User: The target is a type II toxin-antitoxin system RelE/ParE family toxin from Bacteroidota, possibly just one domain of it.

Target sequence: MRVNWSKAALSQLEKALDFISGQGFIDYAIEVEDGIVSRIENLPENYNIYPIDKYKNGNDGSFRAFEFNEYRVSYRIKKSEIKILRIRHTSRKPLNY

Starting nanobody sequence: QVQLQESGGGLVQAGGSLRLSCTYSGQTSDIGRMGWFRQAPGKERETVATILLSLGIPQYADAVKGRFTISRDNAKDTVYLEMNSLKPEDTAVYYCASLREGYGISSVDNWGQGTQVTVSS

The two are predicted to dock like this:
């Protein structure tokens, strides 16, 4: 089982890290990136440890999310891959999808 | 062991540009992130920019944002720092560094020898 990043998720992570570092917090930006990426890379072995994503309409149990350092990461469990869908700051109004 | 070799430093007028290069070799499979750090005389070494090798996502210190660009070429095991609009305050020894990727770890594993950048007014 492999991890597949959507273009949206990559862009959202990059923009989040740009925002953090642009506030003068580059060491924290590194911590956030490391924590998010390491958790994502661990998903093939531990994909079911995180809750079902309450913001996914019609969720059949395959859409899950975790939060780290004020960021919510949404992903989908598929047969041969885990797809990273969205990375959003938890202070933003939640969007259903 | 990982070996890091910097190049591209030198003397430049304020407003000028330089491109630094860092080639990494050896047991590089555990490198998650590469970075550029700098140390001016009498000051602590500080982070300038980092790049996650797997995804190419860069991060910049506030002082260099918009002026410096970090990039990677994984085929050549090389990272670059493009420095534009240089200021006298950018004068320092610049170090390439490798950082271990892993759960909860965000630290430098290896340092290069450094390359001097001097920006004259």
């Amino acid at each position: 089982m492999r991890v597949n990043w959507s273009k949206a998720a990559l862009s959202q992570l990059e923009k989040a890290l740009d925002f953090i570092s642009g506030q003068g917090f580059i060491d924290y930006a590194i911590e956030v990136e490391d924590g998010i990426v390491s958790r994502i890379e661990n998903l093939p072995e531990n994909y079911n440890i995180y809750p079902i994503d309450k913001y996914k309409n019609g969720n059949d149990g395959s859409f899950r999310a975790f939060e780290f350092n004020e960021y919510r990461v949404s992903y989908r469990i598929k047969k041969s891959e885990i797809k990273i869908l969205r990375i959003r700051h938890t202070s933003r109004k939640p969007l259903n999808y | 062991q990982v070996q890091l070799q910097e190049s591209g430093g030198g003397l430049v007028q304020a407003g000028g540009s330089l491109r630094l290069s860092c080639t990494y070799s050896g047991q590089t499979s555990d490198i998650g992130r590469m970075g550029w750090f700098r140390q001016a005389p009498g000051k602590e070494r500080e982070t300038v920019a980092t790049i996650l090798l797997s995804l190419g996502i860069p991060q910049y210190a506030d002082a260099v944002k918009g002026r410096f660009t970090i990039s990677r070429d994984n085929a050549k095991d090389t990272v670059y720092l493009e420095m534009n609009s240089l200021k006298p305050e950018d004068t320092a020894v610049y170090y390439c560094a490798s950082l271990r990727e892993g759960y909860g770890i965000s630290s430098v594993d290896n340092w290069g020898q450094g390359t001097q950048v001097t920006v004259s007014s």

Where does the nanobody sit?

Expert: Mainly on a helical surface spanning target L17 to E41, with target W5 on a strand nearby. All structures and binding changes here are a computational model's predictions, not observations. Numbering is sequential along each chain rather than following an antibody scheme.

The site mixes hydrophobic residues, including target I26, I30 and V37, with the acidic D18, D27, E33, D34 and E41. The nanobody meets it with R33 from CDR1, much of CDR2, the CDR3 loop, and framework residues T47 and K65. Each trial is compared with the parent sequence, meaning the best design up to that point.

User: What does L52I in CDR2 do?

Expert: It is predicted to bind worse. Binder L52 rests against target E33 and V37, and with isoleucine the model finds no reliable placement for the nanobody. The two side chains are equally large, but isoleucine branches closer to the backbone, so shape probably matters here. The parent sequence stays.

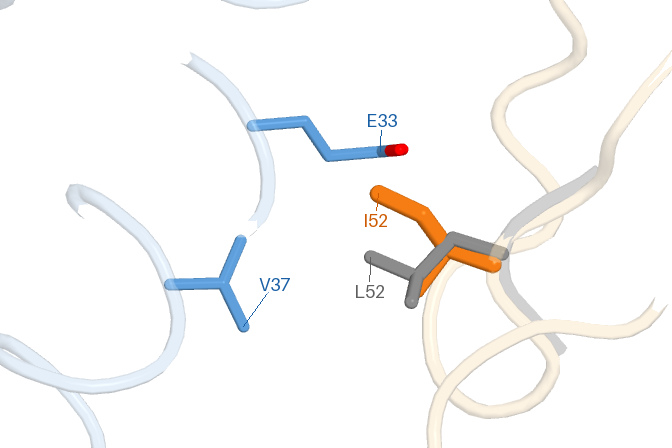
L52I beside target E33 and V37, with the old side chain in gray, the new one in orange and target residues in blue. The close-ups each come from a single predicted structure, whose polar contacts are dashed; only those that persist from model to model count as bonds in the text.

User: And T50N, also in CDR2?

Expert: The predicted effect is strongly negative. Binder T50 lies against target I30, and the variant has no dependable bound structure. Threonine offers a methyl group to that hydrophobic side chain, whereas asparagine brings a polar amide that is probably a poor match.

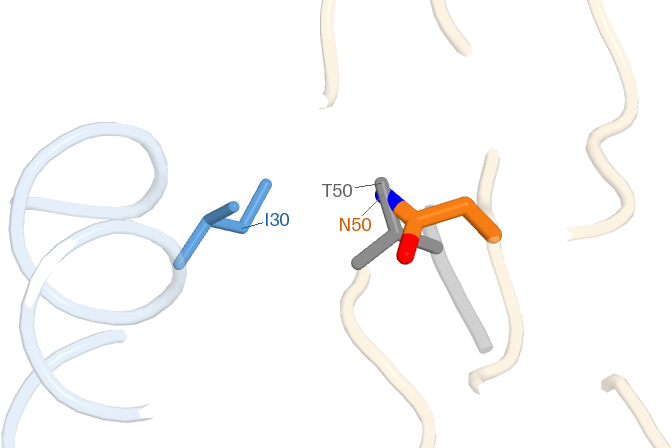
T50N with target I30.

User: What about L52V+S54Y, both in the same loop?

Expert: The pair is predicted to be highly damaging. In the parent sequence, binder L52 covers target E33 and V37, while binder S54 only grazes target E41. The variant cannot be placed with confidence. Valine is shorter than leucine and branches early like isoleucine, and tyrosine adds considerable bulk, so either could be responsible.

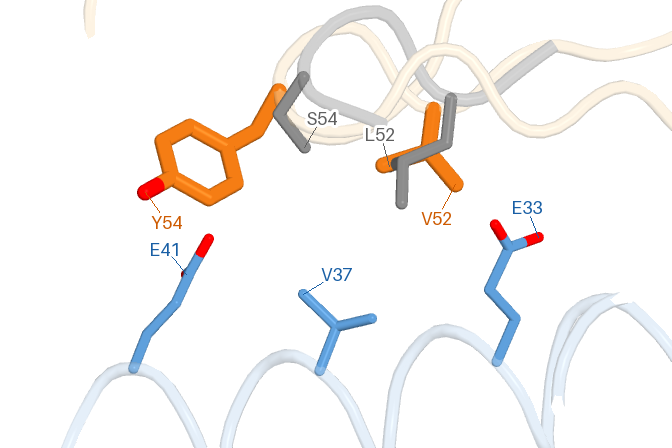
L52V+S54Y with target E33, V37 and E41.

User: How does I57T in CDR2 fare?

Expert: It is predicted to bind better and becomes the parent sequence. Binder I57 leans on target L13 and E14, whereas threonine gives up those contacts and hydrogen bonds to target E33. Nearby, binder Q59 loses its contact with target A29 and its hydrogen bonds to target E33 and the I30 backbone, while binder A61 gains contact with target I26.

Threonine keeps isoleucine's branching but adds a hydroxyl, a suitable partner for a carboxylate. That may explain the gain, though the surrounding rearrangement could contribute too.

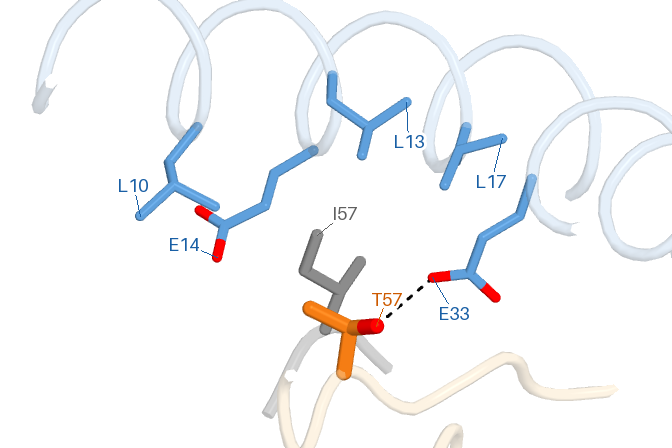
I57T with target L10, L13, E14, L17 and E33.

User: What happens with S54N+G102Y, in CDR2 and CDR3?

Expert: This variant is predicted to bind much worse. Binder S54 brushes target V37 and E41, and the backbone of binder G102 hydrogen bonds to target D34. After the mutations, no trustworthy complex emerges. Glycine lets a backbone approach closely and bend in ways tyrosine resists, which could matter, but the effect cannot be separated from that of S54N.

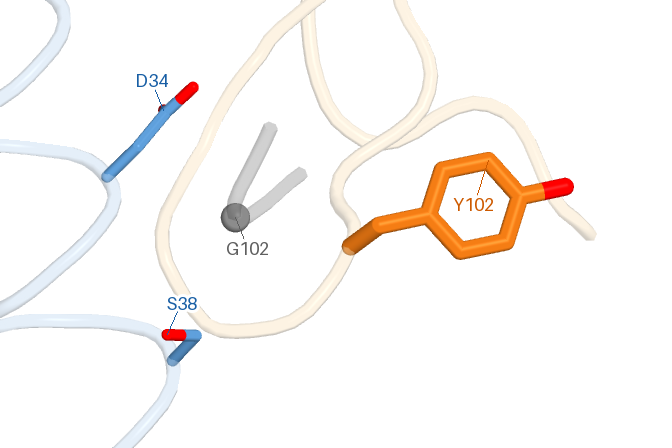
G102Y with target D34 and S38.

User: And T57K+G104W, again in CDR2 and CDR3?

Expert: Their predicted effect is severely negative. Binder T57 hydrogen bonds to target E33, as the backbone of binder G104 does to target D34, and the variant's position is uncertain. Lysine has the charge to suit glutamate but may be too long, while tryptophan may crowd the loop away from the helix. The trial does not distinguish these possibilities.

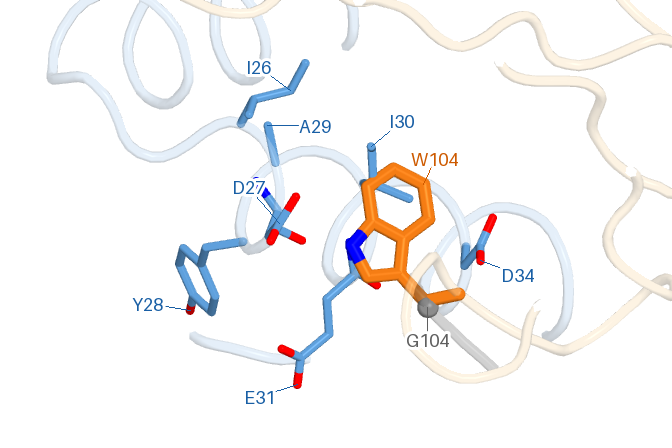
G104W beside target D27, I30, E31 and D34.

User: What does I105W in CDR3 do?

Expert: It is predicted to be damaging. Binder I105 sits against target D27 and I30, but tryptophan touches target E31 instead. Binder Q59 regains its hydrogen bond to target E33. Meanwhile, the hydrogen bonds from binder T47 to target D27 and from the binder G104 backbone to target D34 disappear, as does the contact of binder A61 with target I26. The large ring seems to displace its neighbors, costing more than it adds.

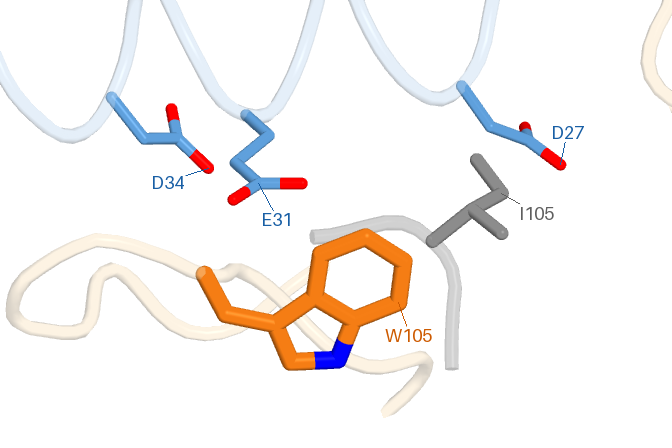
I105W with target D27, E31 and D34.

User: How about R33N in CDR1?

Expert: R33N is predicted to bind far worse. Binder R33 lies along target I30 and forms salt bridges with target E33 and D34. With asparagine, the model cannot settle on a binding arrangement. A short, neutral amide probably replaces neither the reach nor the positive charge of arginine.

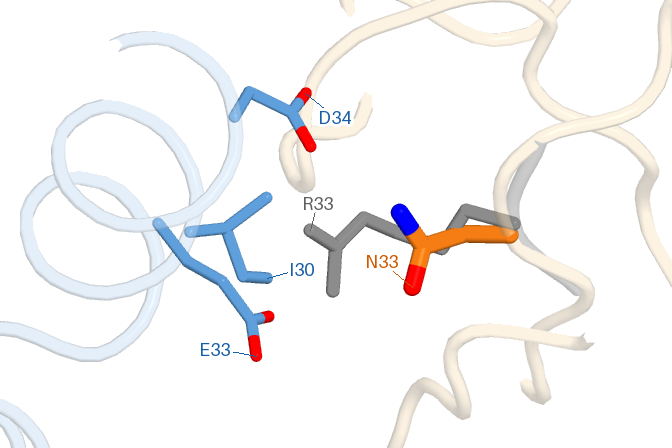
R33N with target I30, E33 and D34.

User: What is the effect of E101G in CDR3?

Expert: The predicted effect is negative, and large. Binder E101 touches target V37 but also holds its negative charge near target E41. Glycine removes that presumed repulsion, yet the variant has no reliable docking position. Losing the side chain altogether may leave the loop too flexible, though the contacts do not establish this.

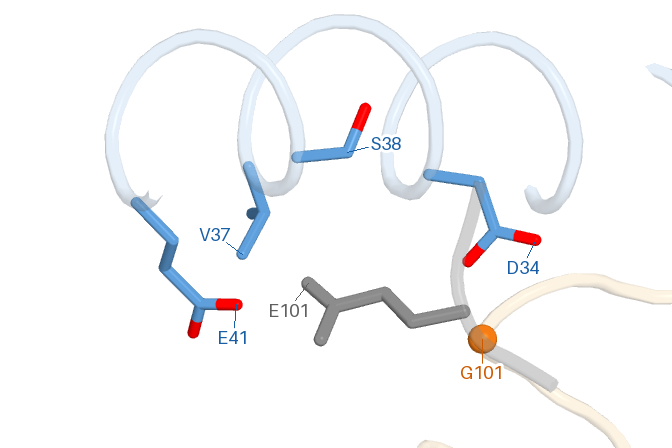
E101G with target D34, V37, S38 and E41.

User: And L55Y in CDR2?

Expert: It is predicted to be very damaging. Binder L55 nestles against target W5 and L10, and the tyrosine variant yields no convincing complex. This hydrophobic patch apparently accommodates a compact aliphatic side chain more readily than a long, flat ring with a polar tip.

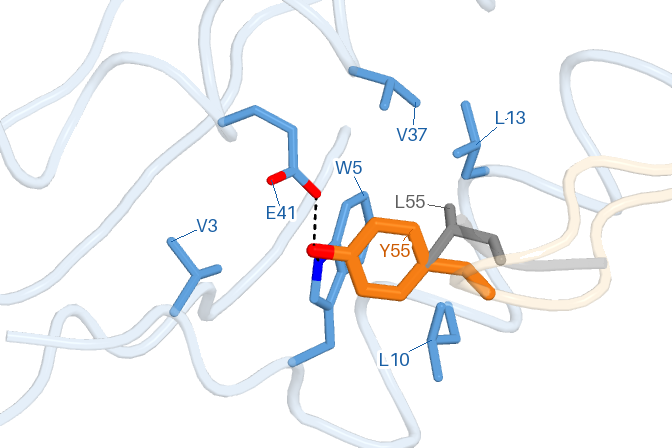
L55Y among target V3, W5, L10, L13, V37 and E41.

User: What about S54F+R100H, in CDR2 and CDR3?

Expert: Together they are predicted to bind much worse. Binder S54 is at the fringe of target V37 and E41, and binder R100 only skims target D34. Such light contacts do little to explain why the variant cannot be placed reliably. Phenylalanine may be too bulky, or histidine may give up useful positive charge near an acidic surface.

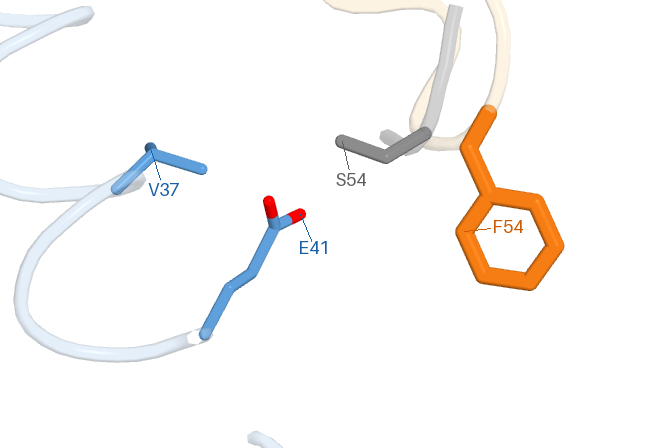
S54F with target V37 and E41.

User: How does R33H in CDR1 compare with the parent sequence?

Expert: Its predicted effect is strongly negative. The model no longer finds a dependable complex once binder R33 is unavailable to target I30, E33 and D34. Histidine is shorter and mostly uncharged at neutral pH, so it is unlikely to reproduce arginine's salt bridges.

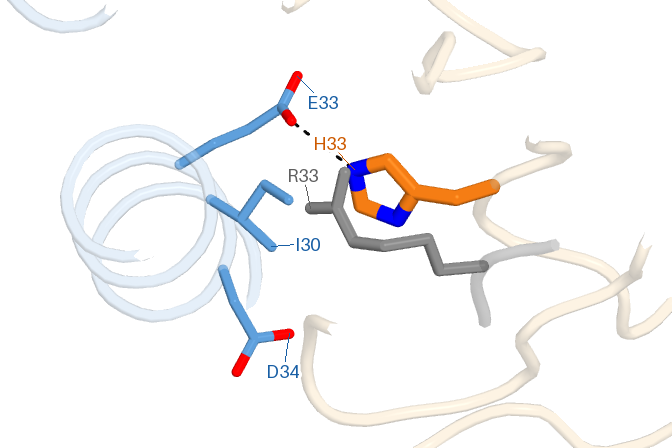
R33H with target I30, E33 and D34.

User: And E101F in CDR3?

Expert: That is predicted to bind far worse. Phenylalanine might in principle extend the contact of binder E101 with target V37 while removing the charge near target E41, but the bound structure becomes uncertain. The ring may simply not fit. As with glycine, removing the charge is not enough.

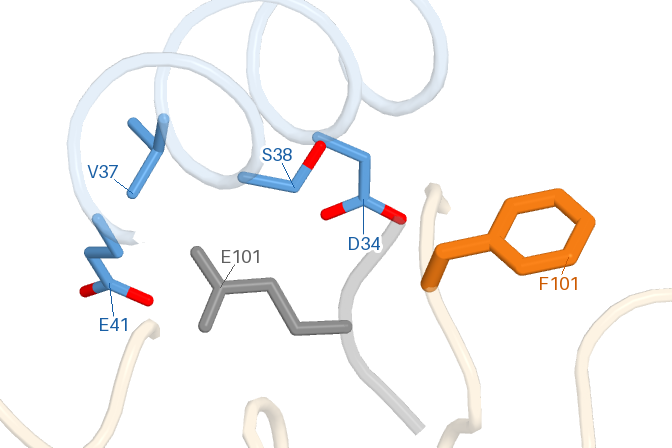
E101F with target D34, V37, S38 and E41.

User: What does L55N+G104A do, in CDR2 and CDR3?

Expert: The combination is predicted to be severely damaging, and gives no credible placement. Asparagine puts a polar group where binder L55 meets target W5 and L10. Alanine adds a methyl where the binder G104 backbone hydrogen bonds to target D34, which could obstruct the approach or alter the loop. Either or both may be at fault.

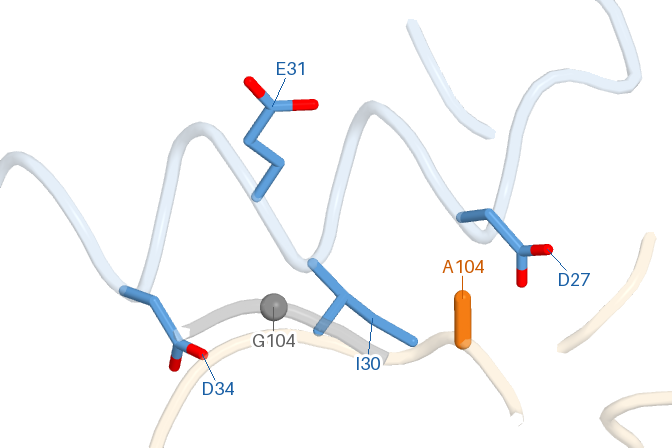
G104A with target D27, I30, E31 and D34.

User: And L55I+G104A?

Expert: This pair is also predicted to bind much worse, again without a reliable complex. Isoleucine preserves the hydrophobic character of binder L55 beside target W5 and L10, so added polarity cannot explain both results. The shared G104A, at the backbone contact with target D34, is a suspect. It is not tested alone, however, and isoleucine's shape could also be unsuitable.

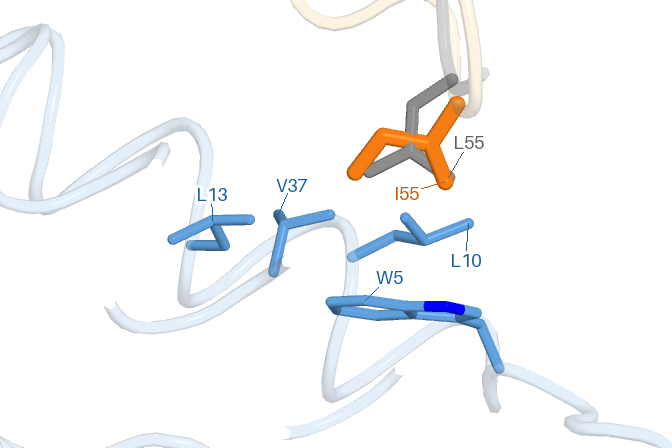
L55I with target W5, L10, L13 and V37.

User: What about R33F in CDR1?

Expert: The predicted effect is heavily negative. Phenylalanine could offer a hydrophobic surface to target I30, but it cannot form the salt bridges that binder R33 makes with target E33 and D34. The nanobody's position becomes uncertain, suggesting that bulk is no substitute for charge here.

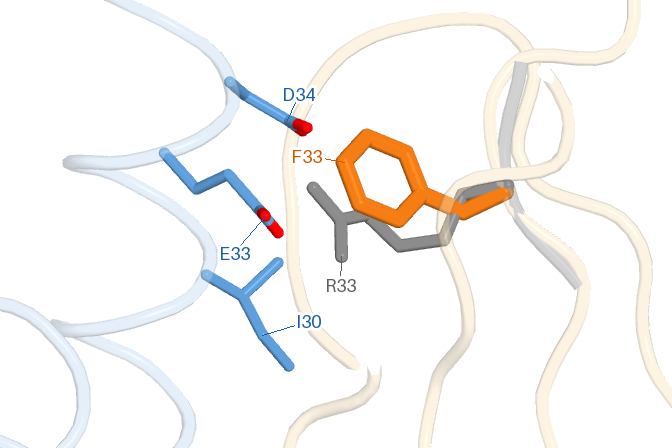
R33F with target I30, E33 and D34.

User: How does E101S in CDR3 fare?

Expert: It is predicted to be advantageous and joins I57T in the parent sequence. Binder E101's contact with target V37 and its charge near target E41 are gone, and serine only lightly touches target D34. Binder L55 now reaches target V37, while binder Q59 loses contact with target I26.

Relief of repulsion is a plausible contributor, but glycine and phenylalanine remove the charge too and are predicted to bind far worse. Serine may do so while avoiding both glycine's flexibility and phenylalanine's bulk.

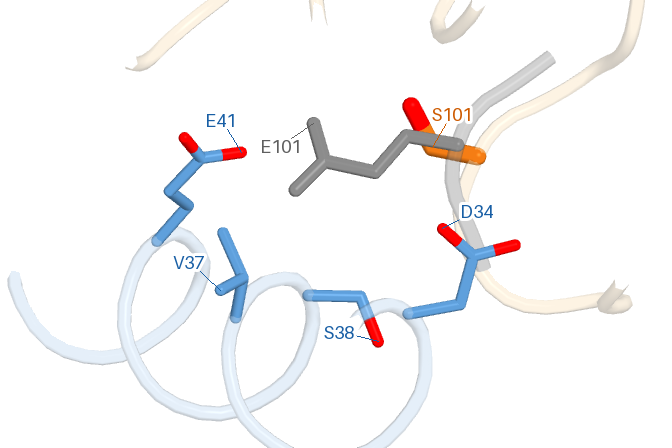
E101S with target D34, V37, S38 and E41.

User: And R33S in CDR1?

Expert: It is predicted to be highly damaging, with no trustworthy bound structure. Serine is probably too short to cover target I30, and has no charge for target E33 and D34. Like asparagine, histidine and phenylalanine, it lacks the combination of length and positive charge that binder R33 supplies.

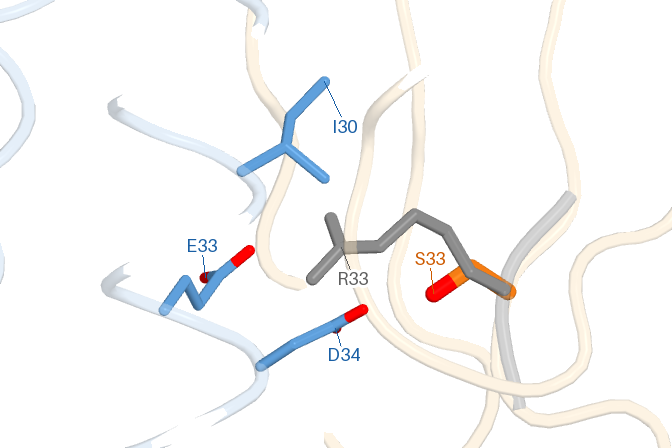
R33S with target I30, E33 and D34.

User: What does Y103R+V108I in CDR3 do?

Expert: The predicted effect is positive, and both mutations enter the parent sequence. Binder position 103 just grazes target D34 as either tyrosine or arginine, and position 108 makes no consistent target contact before or after. The contacts therefore do not explain the gain. Arginine may complement the acidic surface at a distance, or isoleucine may support the loop, but neither can be credited separately.

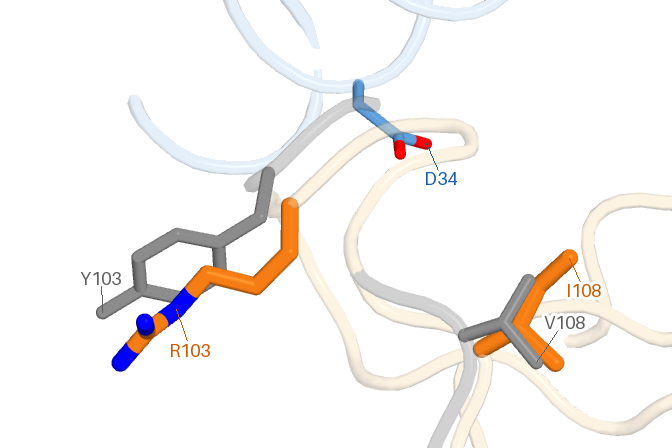
Y103R+V108I with target D34.

User: Which design comes out best overall?

Expert: The one carrying I57T+E101S+Y103R+V108I. It is predicted to bind far better than the starting nanobody, and its interface is modelled with confidence.

Final sequence: QVQLQESGGGLVQAGGSLRLSCTYSGQTSDIGRMGWFRQAPGKERETVATILLSLGTPQYADAVKGRFTISRDNAKDTVYLEMNSLKPEDTAVYYCASLRSGRGISSIDNWGQGTQVTVSS

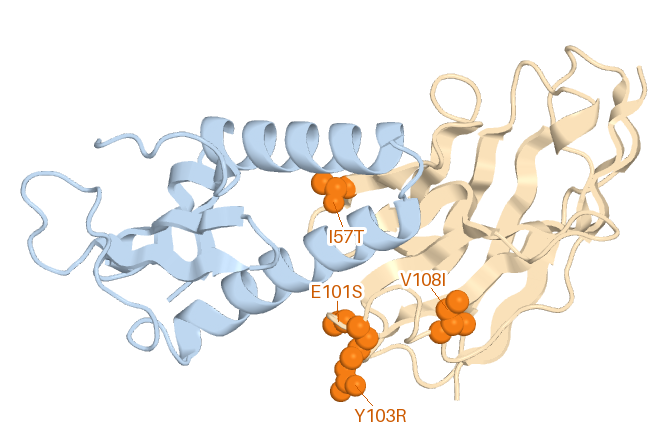
The whole final complex, with the target in pale blue, the binder in pale orange and side chains that differ from the start as orange spheres.

User: So what does this target want from a binder?

Expert: The predictions favor close-fitting side chains around target I30 and V37, with positive charge or hydrogen bond donors for the surrounding acids. Binder R33 serves both needs, covering target I30 and pairing with target E33 and D34. Binder T50 and I105 also meet target I30, while leucines at binder 52 and 55 cover target V37, with L55 reaching target W5.

Small hydroxyl side chains suit the acidic positions: binder T57 bonds to target E33, and binder S54 to target E41 in the final model. Binder G104 offers its backbone to target D34, and binder 101 does best as a small, neutral serine. Keeping S54, G102 and G104 is the cautious choice, since they are changed only in pairs of mutations. Binder T47 with target I26 and D27, binder Q59 with target L17 and I30, and binder K65 with target D18 and S21 complete the modelled interface, though these positions go untested.

The predictions argue against replacing binder R33 with a neutral residue, putting an amide at 50, introducing early branching at 52, leaving 101 acidic or reducing it to glycine, and placing aromatic rings at 55, 101 or 105.